Student: The target is a receptor binding protein, with this sequence: MRKNGWAFLELSWKSSASGSWESGNIGTIPVGYRPARNLRFQPIVQNAINHKWVKVDADGTLSYSNAGGAQDNSAFALYASWPLP

The starting binder is a nanobody: QVQLQESGGGLVQPGGSLRLSCAASGSIDSNTNFGWYRQDPGKGRELVALIEPGGGTNYAGSVKGRFTISRDNAKNTVYLEMSSLKPEDTAVYYCNARYVDRGRFSVQFWGQGTQVTVSS

Predicted complex (target, then binder):
Amino acid sequence: MRKNGWAFLELSWKSSASGSWESGNIGTIPVGYRPARNLRFQPIVQNAINHKWVKVDADGTLSYSNAGGAQDNSAFALYASWPLP
Amino acid sequence: QVQLQESGGGLVQPGGSLRLSCAASGSIDSNTNFGWYRQDPGKGRELVALIEPGGGTNYAGSVKGRFTISRDNAKNTVYLEMSSLKPEDTAVYYCNARYVDRGRFSVQFWGQGTQVTVSS
Repeated sequence: MRKNGWAFLELSWKSSASGSWESGNIGTIPVGYRPARNLRFQPIVQNAINHKWVKVDADGTLSYSNAGGAQDNSAFALYASWPLP
Repeated sequence: QVQLQESGGGLVQPGGSLRLSCAASGSIDSNTNFGWYRQDPGKGRELVALIEPGGGTNYAGSVKGRFTISRDNAKNTVYLEMSSLKPEDTAVYYCNARYVDRGRFSVQFWGQGTQVTVSS
């Protein structure tokens, strides 16, 4: 019998990458909290025209990417959840 | 994966005692905070007690002196010893495991809850 629970992520980060399509590593999610597959989330970004996404990968990699267009080192925040396998 | 299983809830008279247990299984990082939260119908979930990896504890004012949180690292189990129980302590009690990467992020997991009812 499998039990499914949910992990809840809280993140507040200041971008070190300022160019379009650039990315940065935030950290590593511990094994017990990792999703079954690579996930992508849209955070709230301090500079509203800076579109970013947060990547939560099955291997535990937690990172972000800038989208195209105008970018800067805007801070961003995310509250997210996913089912545990 | 993290799993939390609460037990020890039930019906008790005012002034009585209960011990809640939260057995944690799966991969538990050593830098994990454990906590007990409770929720009344129609209200948000409130912190009751927290225990940090180093053993530091924190209690809600309403339970200080009556409740004790502890952990047994060998068994990956967290306890809440509740004494001098009052009708106001009636709630669903949830175990919580929270990994904190200081200055970056936190990720948490909730148990399914155990009912505590204090009634004569």

Where do they meet?

Tutor: Numbering each chain sequentially, the binder's CDR3 loop pairs backbone to backbone with the target strand at Phe8 and Glu10. Alongside lies a hydrophobic patch of target Leu9, Leu11, Ile29 and Leu62, and a target loop carrying Pro30 and Tyr33. All structures and outcomes here are computed, not measured.

Student: Each mutant changes the template, our best binder so far. Is Tyr99 to Gly a downgrade? The tyrosine rests against target Pro30 and Tyr33.

Tutor: Yes, a predicted downgrade. Glycine makes no lasting contact, and binder Arg98 loses its salt bridge to target Glu10. A side chain here probably helps steady CDR3.

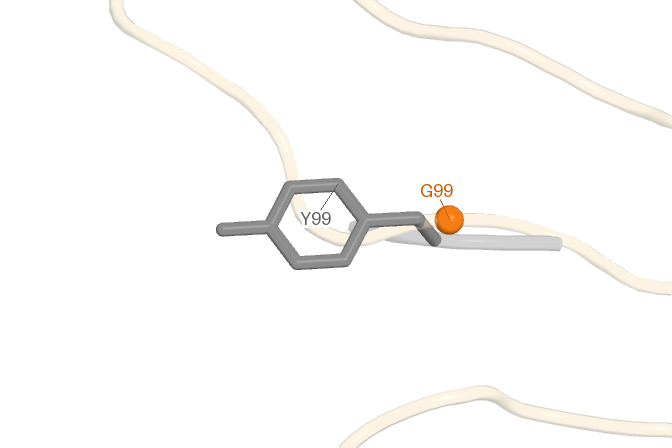
Tyr99 to Gly, with the old binder overlaid on the new pose: old side chains are gray, new ones orange, and target residues, when close enough to draw, blue. In every panel, a dashed line is a polar contact in that particular model; only those that persist from model to model count as bonds in the text.

Student: Binder Arg98 and Ser106 bond with target Glu10, and binder Gln108 with target Phe8. True or false: Arg98 to Tyr, Ser106 to Thr and Gln108 to His would favor binding.

Tutor: False; they are predicted to disfavor it. Strand pairing survives, but the salt bridge and position 108's packing against target Phe8 disappear. Either loss could matter.

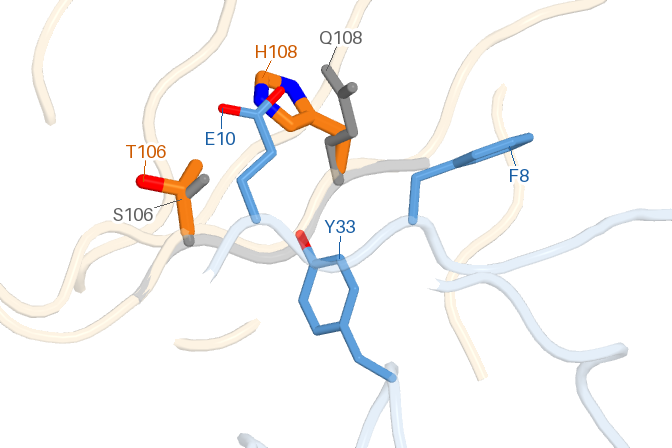
Gln108 to His and Ser106 to Thr, with target Phe8, Glu10 and Tyr33.

Student: Do Ser27 to Asn, Ser106 to Ala and Val107 to Tyr tighten or loosen the complex? The originals meet target Val31, Glu10 and Tyr33, respectively.

Tutor: They loosen the modelled complex greatly. No reliable arrangement emerges, so contacts cannot say why.

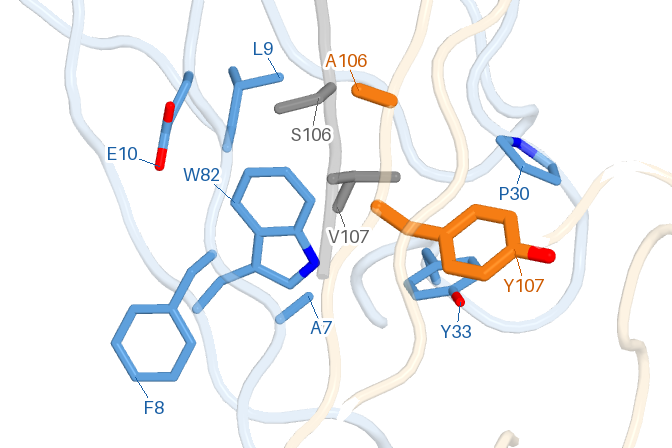
Val107 to Tyr and Ser106 to Ala, overlaid on the template's pose, with target Glu10 and Tyr33.

Student: Does Val107 to Phe alone hurt or help? The valine touches target Tyr33.

Tutor: It hurts predicted binding. The ring reaches target Leu9, Ile29, Leu62 and Trp82, but binder Phe105 loses target Leu9 and Gly27. The two rings may compete for space.

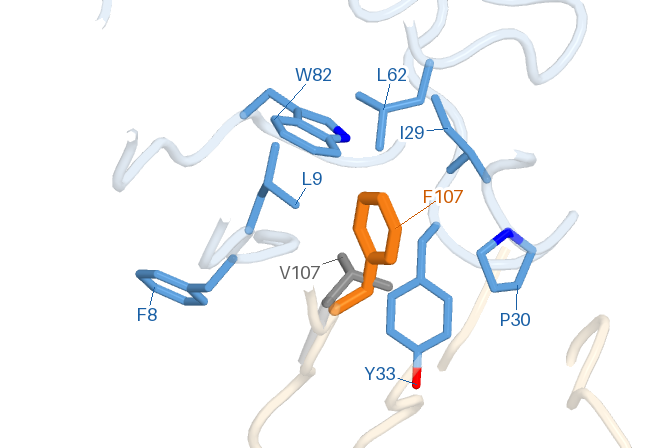
Val107 to Phe, with target Leu9, Ile29, Tyr33 and Trp82.

Student: Binder Phe105 sits on the hydrophobic patch. Does Phe105 to Trp raise binding?

Tutor: It does in the prediction, and this mutant becomes the template. Tryptophan keeps the old contacts and adds target Ile26 and Thr28, while binder Arg104 gains a backbone hydrogen bond to target Ser12. The larger ring probably covers the patch more fully.

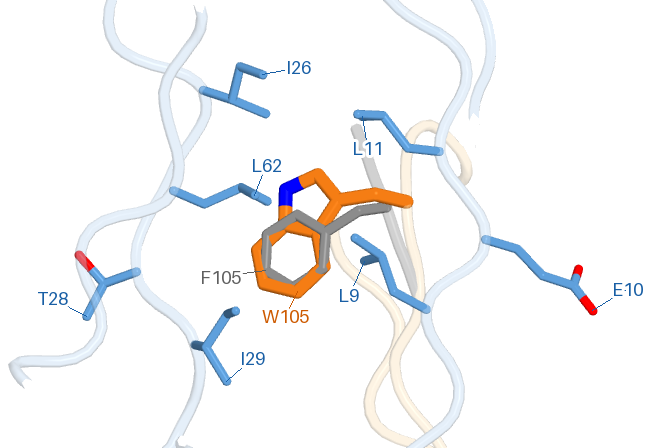
Phe105 to Trp, with target Leu9, Leu11, Ile26 and Thr28.

Student: Binder Arg98 and Ser106 hold target Glu10, and binder Val107 touches target Tyr33 and Trp82. After Arg98 to Phe, Ser106 to Phe and Val107 to Leu, is binding more or less avid?

Tutor: Far less avid, by prediction, with no dependable pose. Added bulk and the missing charge are both plausible causes.

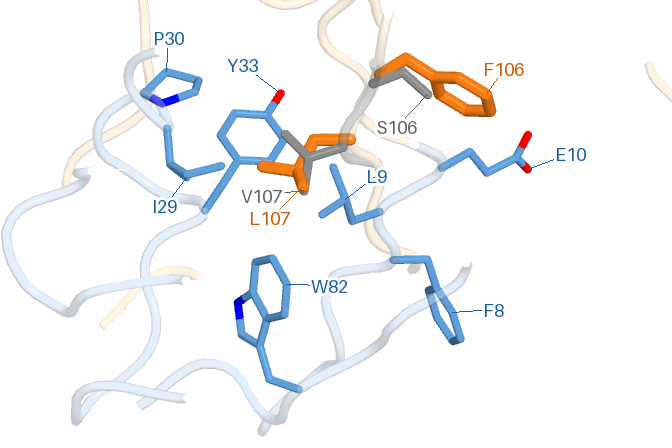
Val107 to Leu and Ser106 to Phe, with target Glu10, Tyr33 and Trp82.

Student: Is the mutant with Ala97 to Phe, Tyr99 to Ile and Gln108 to Ile a downgrade? Those positions meet target Tyr33, Pro30 and Phe8, respectively.

Tutor: Yes, a large predicted downgrade. The binder's placement becomes uncertain, and no single change can be blamed.

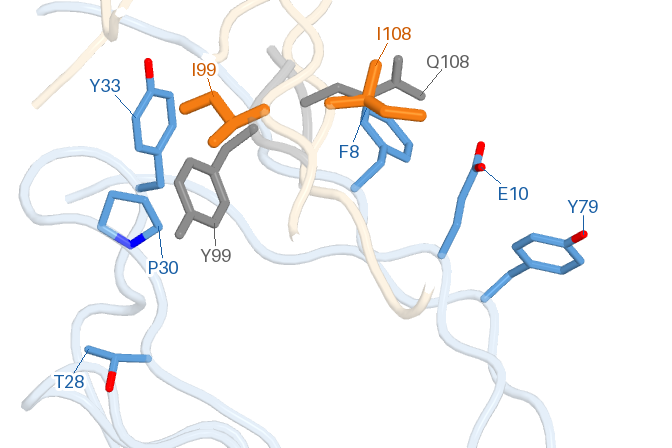
Gln108 to Ile and Tyr99 to Ile, with target Phe8, Pro30 and Tyr33.

Student: True or false: Tyr99 to Thr, Trp105 to Met and Phe109 to Leu would favor binding. These rings cover target Pro30, the patch, and target Gly5, Trp6 and Leu84, respectively.

Tutor: False; computed binding falls sharply. Threonine hydrogen-bonds to target Tyr33, but methionine keeps only target Leu9 and Leu62, and leucine loses target Gly5 and Trp6. The smaller side chains probably bury too little surface.

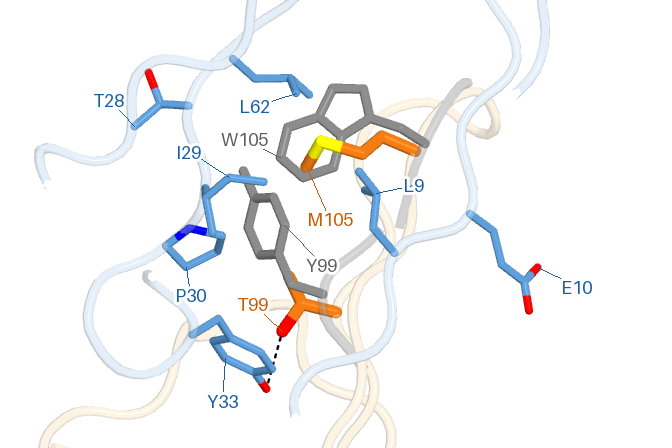
Trp105 to Met and Tyr99 to Thr, with target Leu9, Tyr33 and Leu62.

Student: Do Ser27 to Asp, Tyr99 to Ser and Trp105 to Leu tighten or loosen the complex? The originals touch target Val31, Pro30 and the patch.

Tutor: They loosen the modelled complex severely. Lost aromatic packing is a reasonable guess, but there is no trustworthy pose to check.

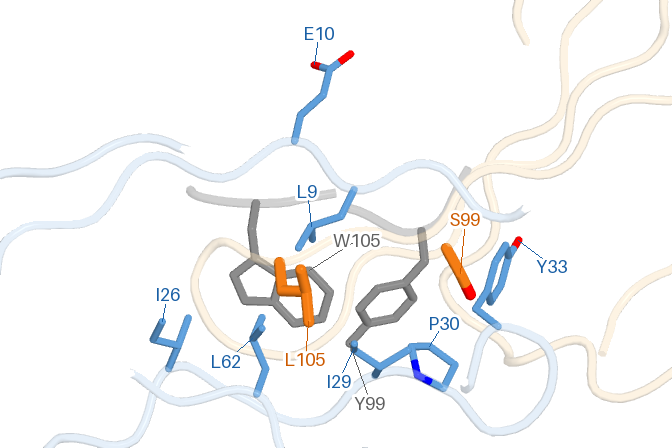
Trp105 to Leu and Tyr99 to Ser, overlaid on the template's pose, with target Leu9, Pro30 and Leu62.

Student: Do Asn31 to Asp, Asp101 to Tyr and Gln108 to Phe hurt or help? Only the glutamine has a steady partner, target Phe8.

Tutor: They help predicted binding, and all three enter the template. Binder Phe108 keeps the backbone bond and lies against target Phe8 and Glu10. Binder Tyr101 reaches target Trp13, while binder Asp31 stays free. Either new ring may contribute by covering more surface.

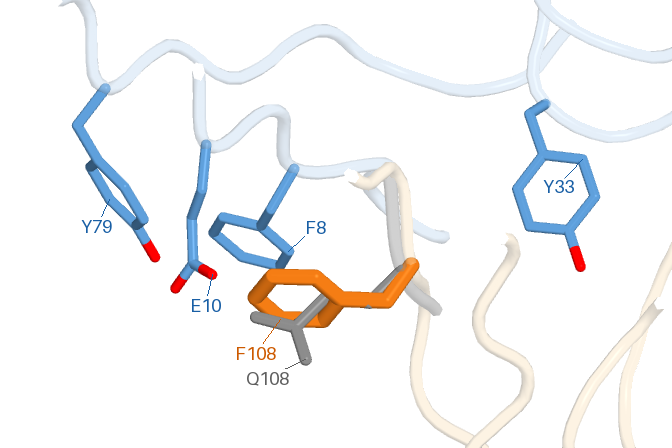
Gln108 to Phe, with target Phe8, Glu10 and Tyr79.

Student: After Asp31 to Asn, Trp105 to Phe and Phe108 to Glu, is binding more or less avid? The aspartate is free; the rings cover the target's patch and strand.

Tutor: Much less avid, the prediction suggests, and the pose is unresolved. Besides reducing ring surface, this mutant might put a repelling charge beside target Glu10.

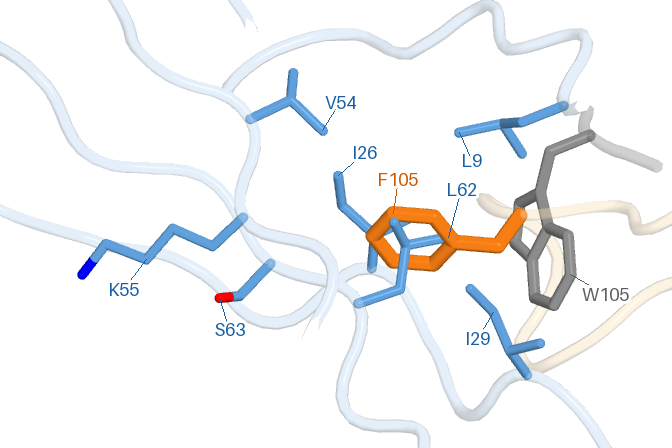
Trp105 to Phe, overlaid on the template's pose, with target Leu9, Ile26 and Leu62.

Student: Do Tyr101 to Asp, Trp105 to Phe and Phe108 to Gly make binding more or less avid? The originals touch target Trp13, the patch, and target Phe8 and Glu10.

Tutor: Far less avid, as modelled. Aspartate lets go, phenylalanine covers less, and glycine retains only the backbone bond. Strand pairing apparently needs side-chain packing to support it.

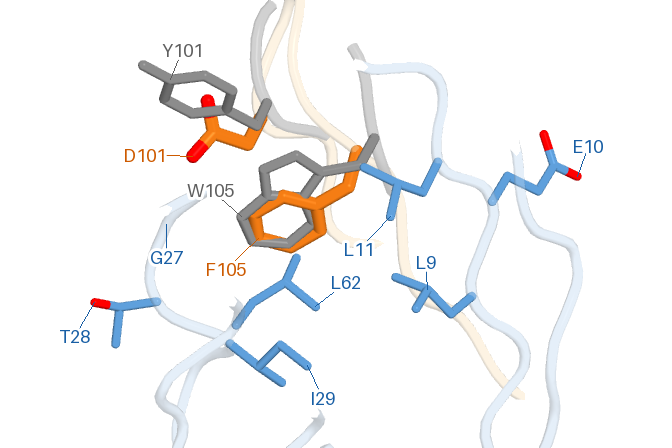
Trp105 to Phe and Tyr101 to Asp, with target Leu9, Leu11 and Ile29.

Student: Binder Asp29 touches target Pro30. Is Asp29 to Gly a downgrade?

Tutor: No, essentially a lateral move in the prediction, so the template stays. The contact vanishes, suggesting it contributes little.

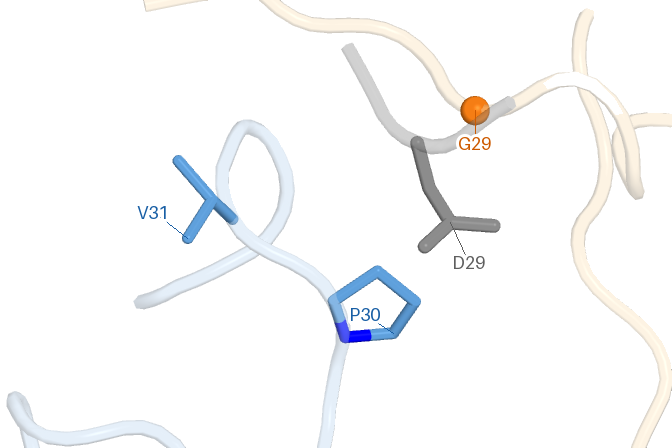
Asp29 to Gly, with target Pro30 and Val31.

Student: True or false: Tyr99 to Trp, Trp105 to Phe and Ser106 to Ala would favor binding. The originals meet target Pro30 and Tyr33, the patch, and target Glu10.

Tutor: False; they strongly disfavor predicted binding. Binder positions 99 and 106 keep their partners, but 105 loses target Trp13, Thr28 and Ile29. That thinner coverage may contribute, though other contacts slip too.

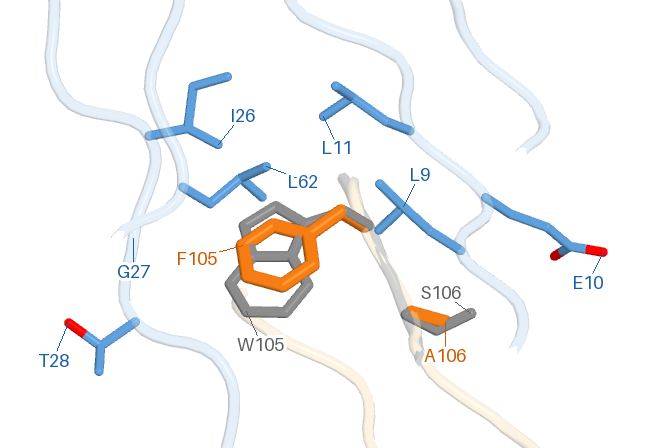
Trp105 to Phe and Ser106 to Ala, with target Leu9, Glu10 and Leu11.

Student: Do Trp105 to Phe, Ser106 to Thr and Phe108 to His tighten or loosen the complex? The originals line the patch and target Glu10 and Phe8.

Tutor: They loosen the computed complex markedly. Both backbone bonds persist, but binder position 105 loses target Trp13 and Ile26 through Thr28. Reduced packing is again a likely factor.

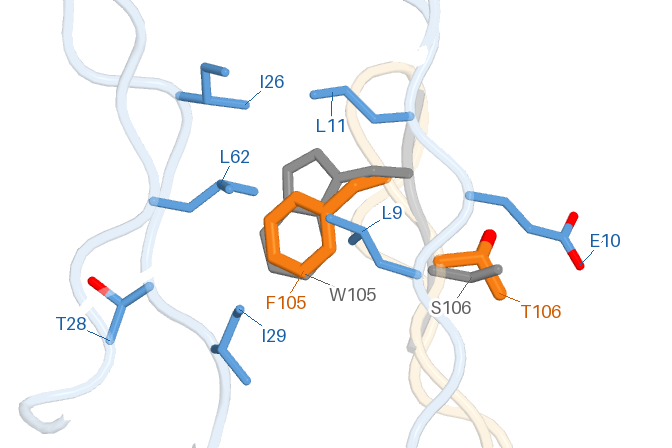
Trp105 to Phe and Ser106 to Thr, with target Glu10, Ile26 and Thr28.

Student: Binder Ser27 only grazes target Val31 and Gly32. Does Ser27 to His hurt or help?

Tutor: Neither; predicted binding is about level, and the template stays. Histidine settles against target Val31, perhaps too peripherally to matter.

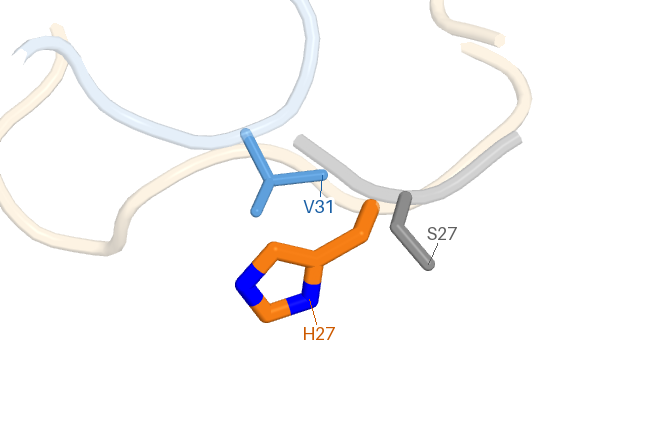
Ser27 to His, with target Val31.

Student: Do Ile28 to Asp, Tyr99 to Leu and Arg104 to Lys raise binding? Isoleucine touches target Tyr33, tyrosine target Pro30 and Tyr33, and arginine target Ser12 and Trp13.

Tutor: They do in the prediction, and all are kept. Lysine preserves arginine's contacts, leucine still covers target Tyr33, and aspartate has no steady partner. Binder Val2 regains its backbone bond to target Gly32, while binder Tyr101 leaves target Trp13. These trades don't clearly explain the gain.

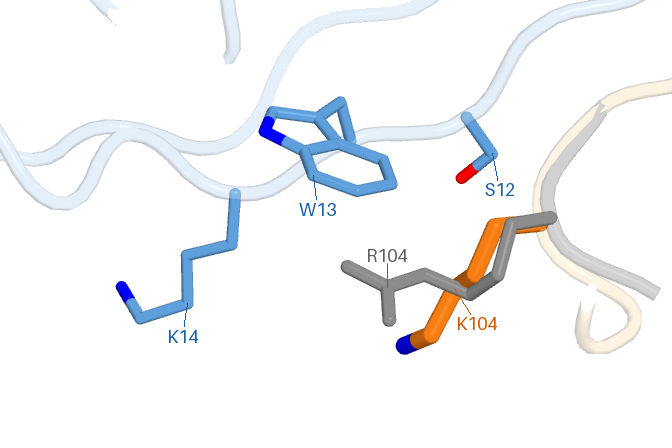
Arg104 to Lys, with target Ser12, Trp13 and Lys14.

Student: Which design is best overall?

Tutor: That mutant, with a confident interface and far better predicted binding than the start. It carries Ile28 to Asp, Asn31 to Asp, Tyr99 to Leu, Asp101 to Tyr, Arg104 to Lys, Phe105 to Trp and Gln108 to Phe: QVQLQESGGGLVQPGGSLRLSCAASGSDDSDTNFGWYRQDPGKGRELVALIEPGGGTNYAGSVKGRFTISRDNAKNTVYLEMSSLKPEDTAVYYCNARLVYRGKWSVFFWGQGTQVTVSS

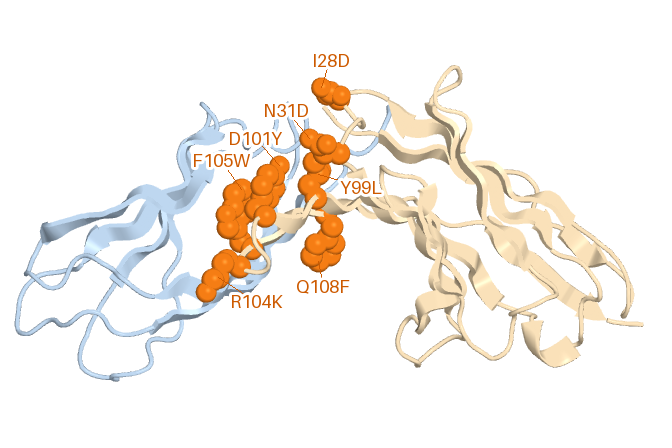
The final complex, with the target pale blue, the binder pale orange and changed side chains as orange spheres.

Student: What does this target want from a binder?

Tutor: The predictions favor a CDR3 whose positions 104, 106 and 108 pair with the backbone of target Ser12, Glu10 and Phe8, reinforced by hydrophobic packing. Binder Trp105 on the patch is the one gain traced to a single change. The best design also has an aromatic ring at 108 against target Phe8, another at 109 against target Trp6, and binder Arg98 opposite target Glu10, though none is tested alone.

They also favor compact valine at binder position 107, and tyrosine or leucine at 99 against target Tyr33, while 27 and 29 appear more tolerant. They argue against shrinking 105, enlarging 107 or stripping 99 to glycine. Extra contacts seem to be a poor bargain when they disturb the ring on the patch.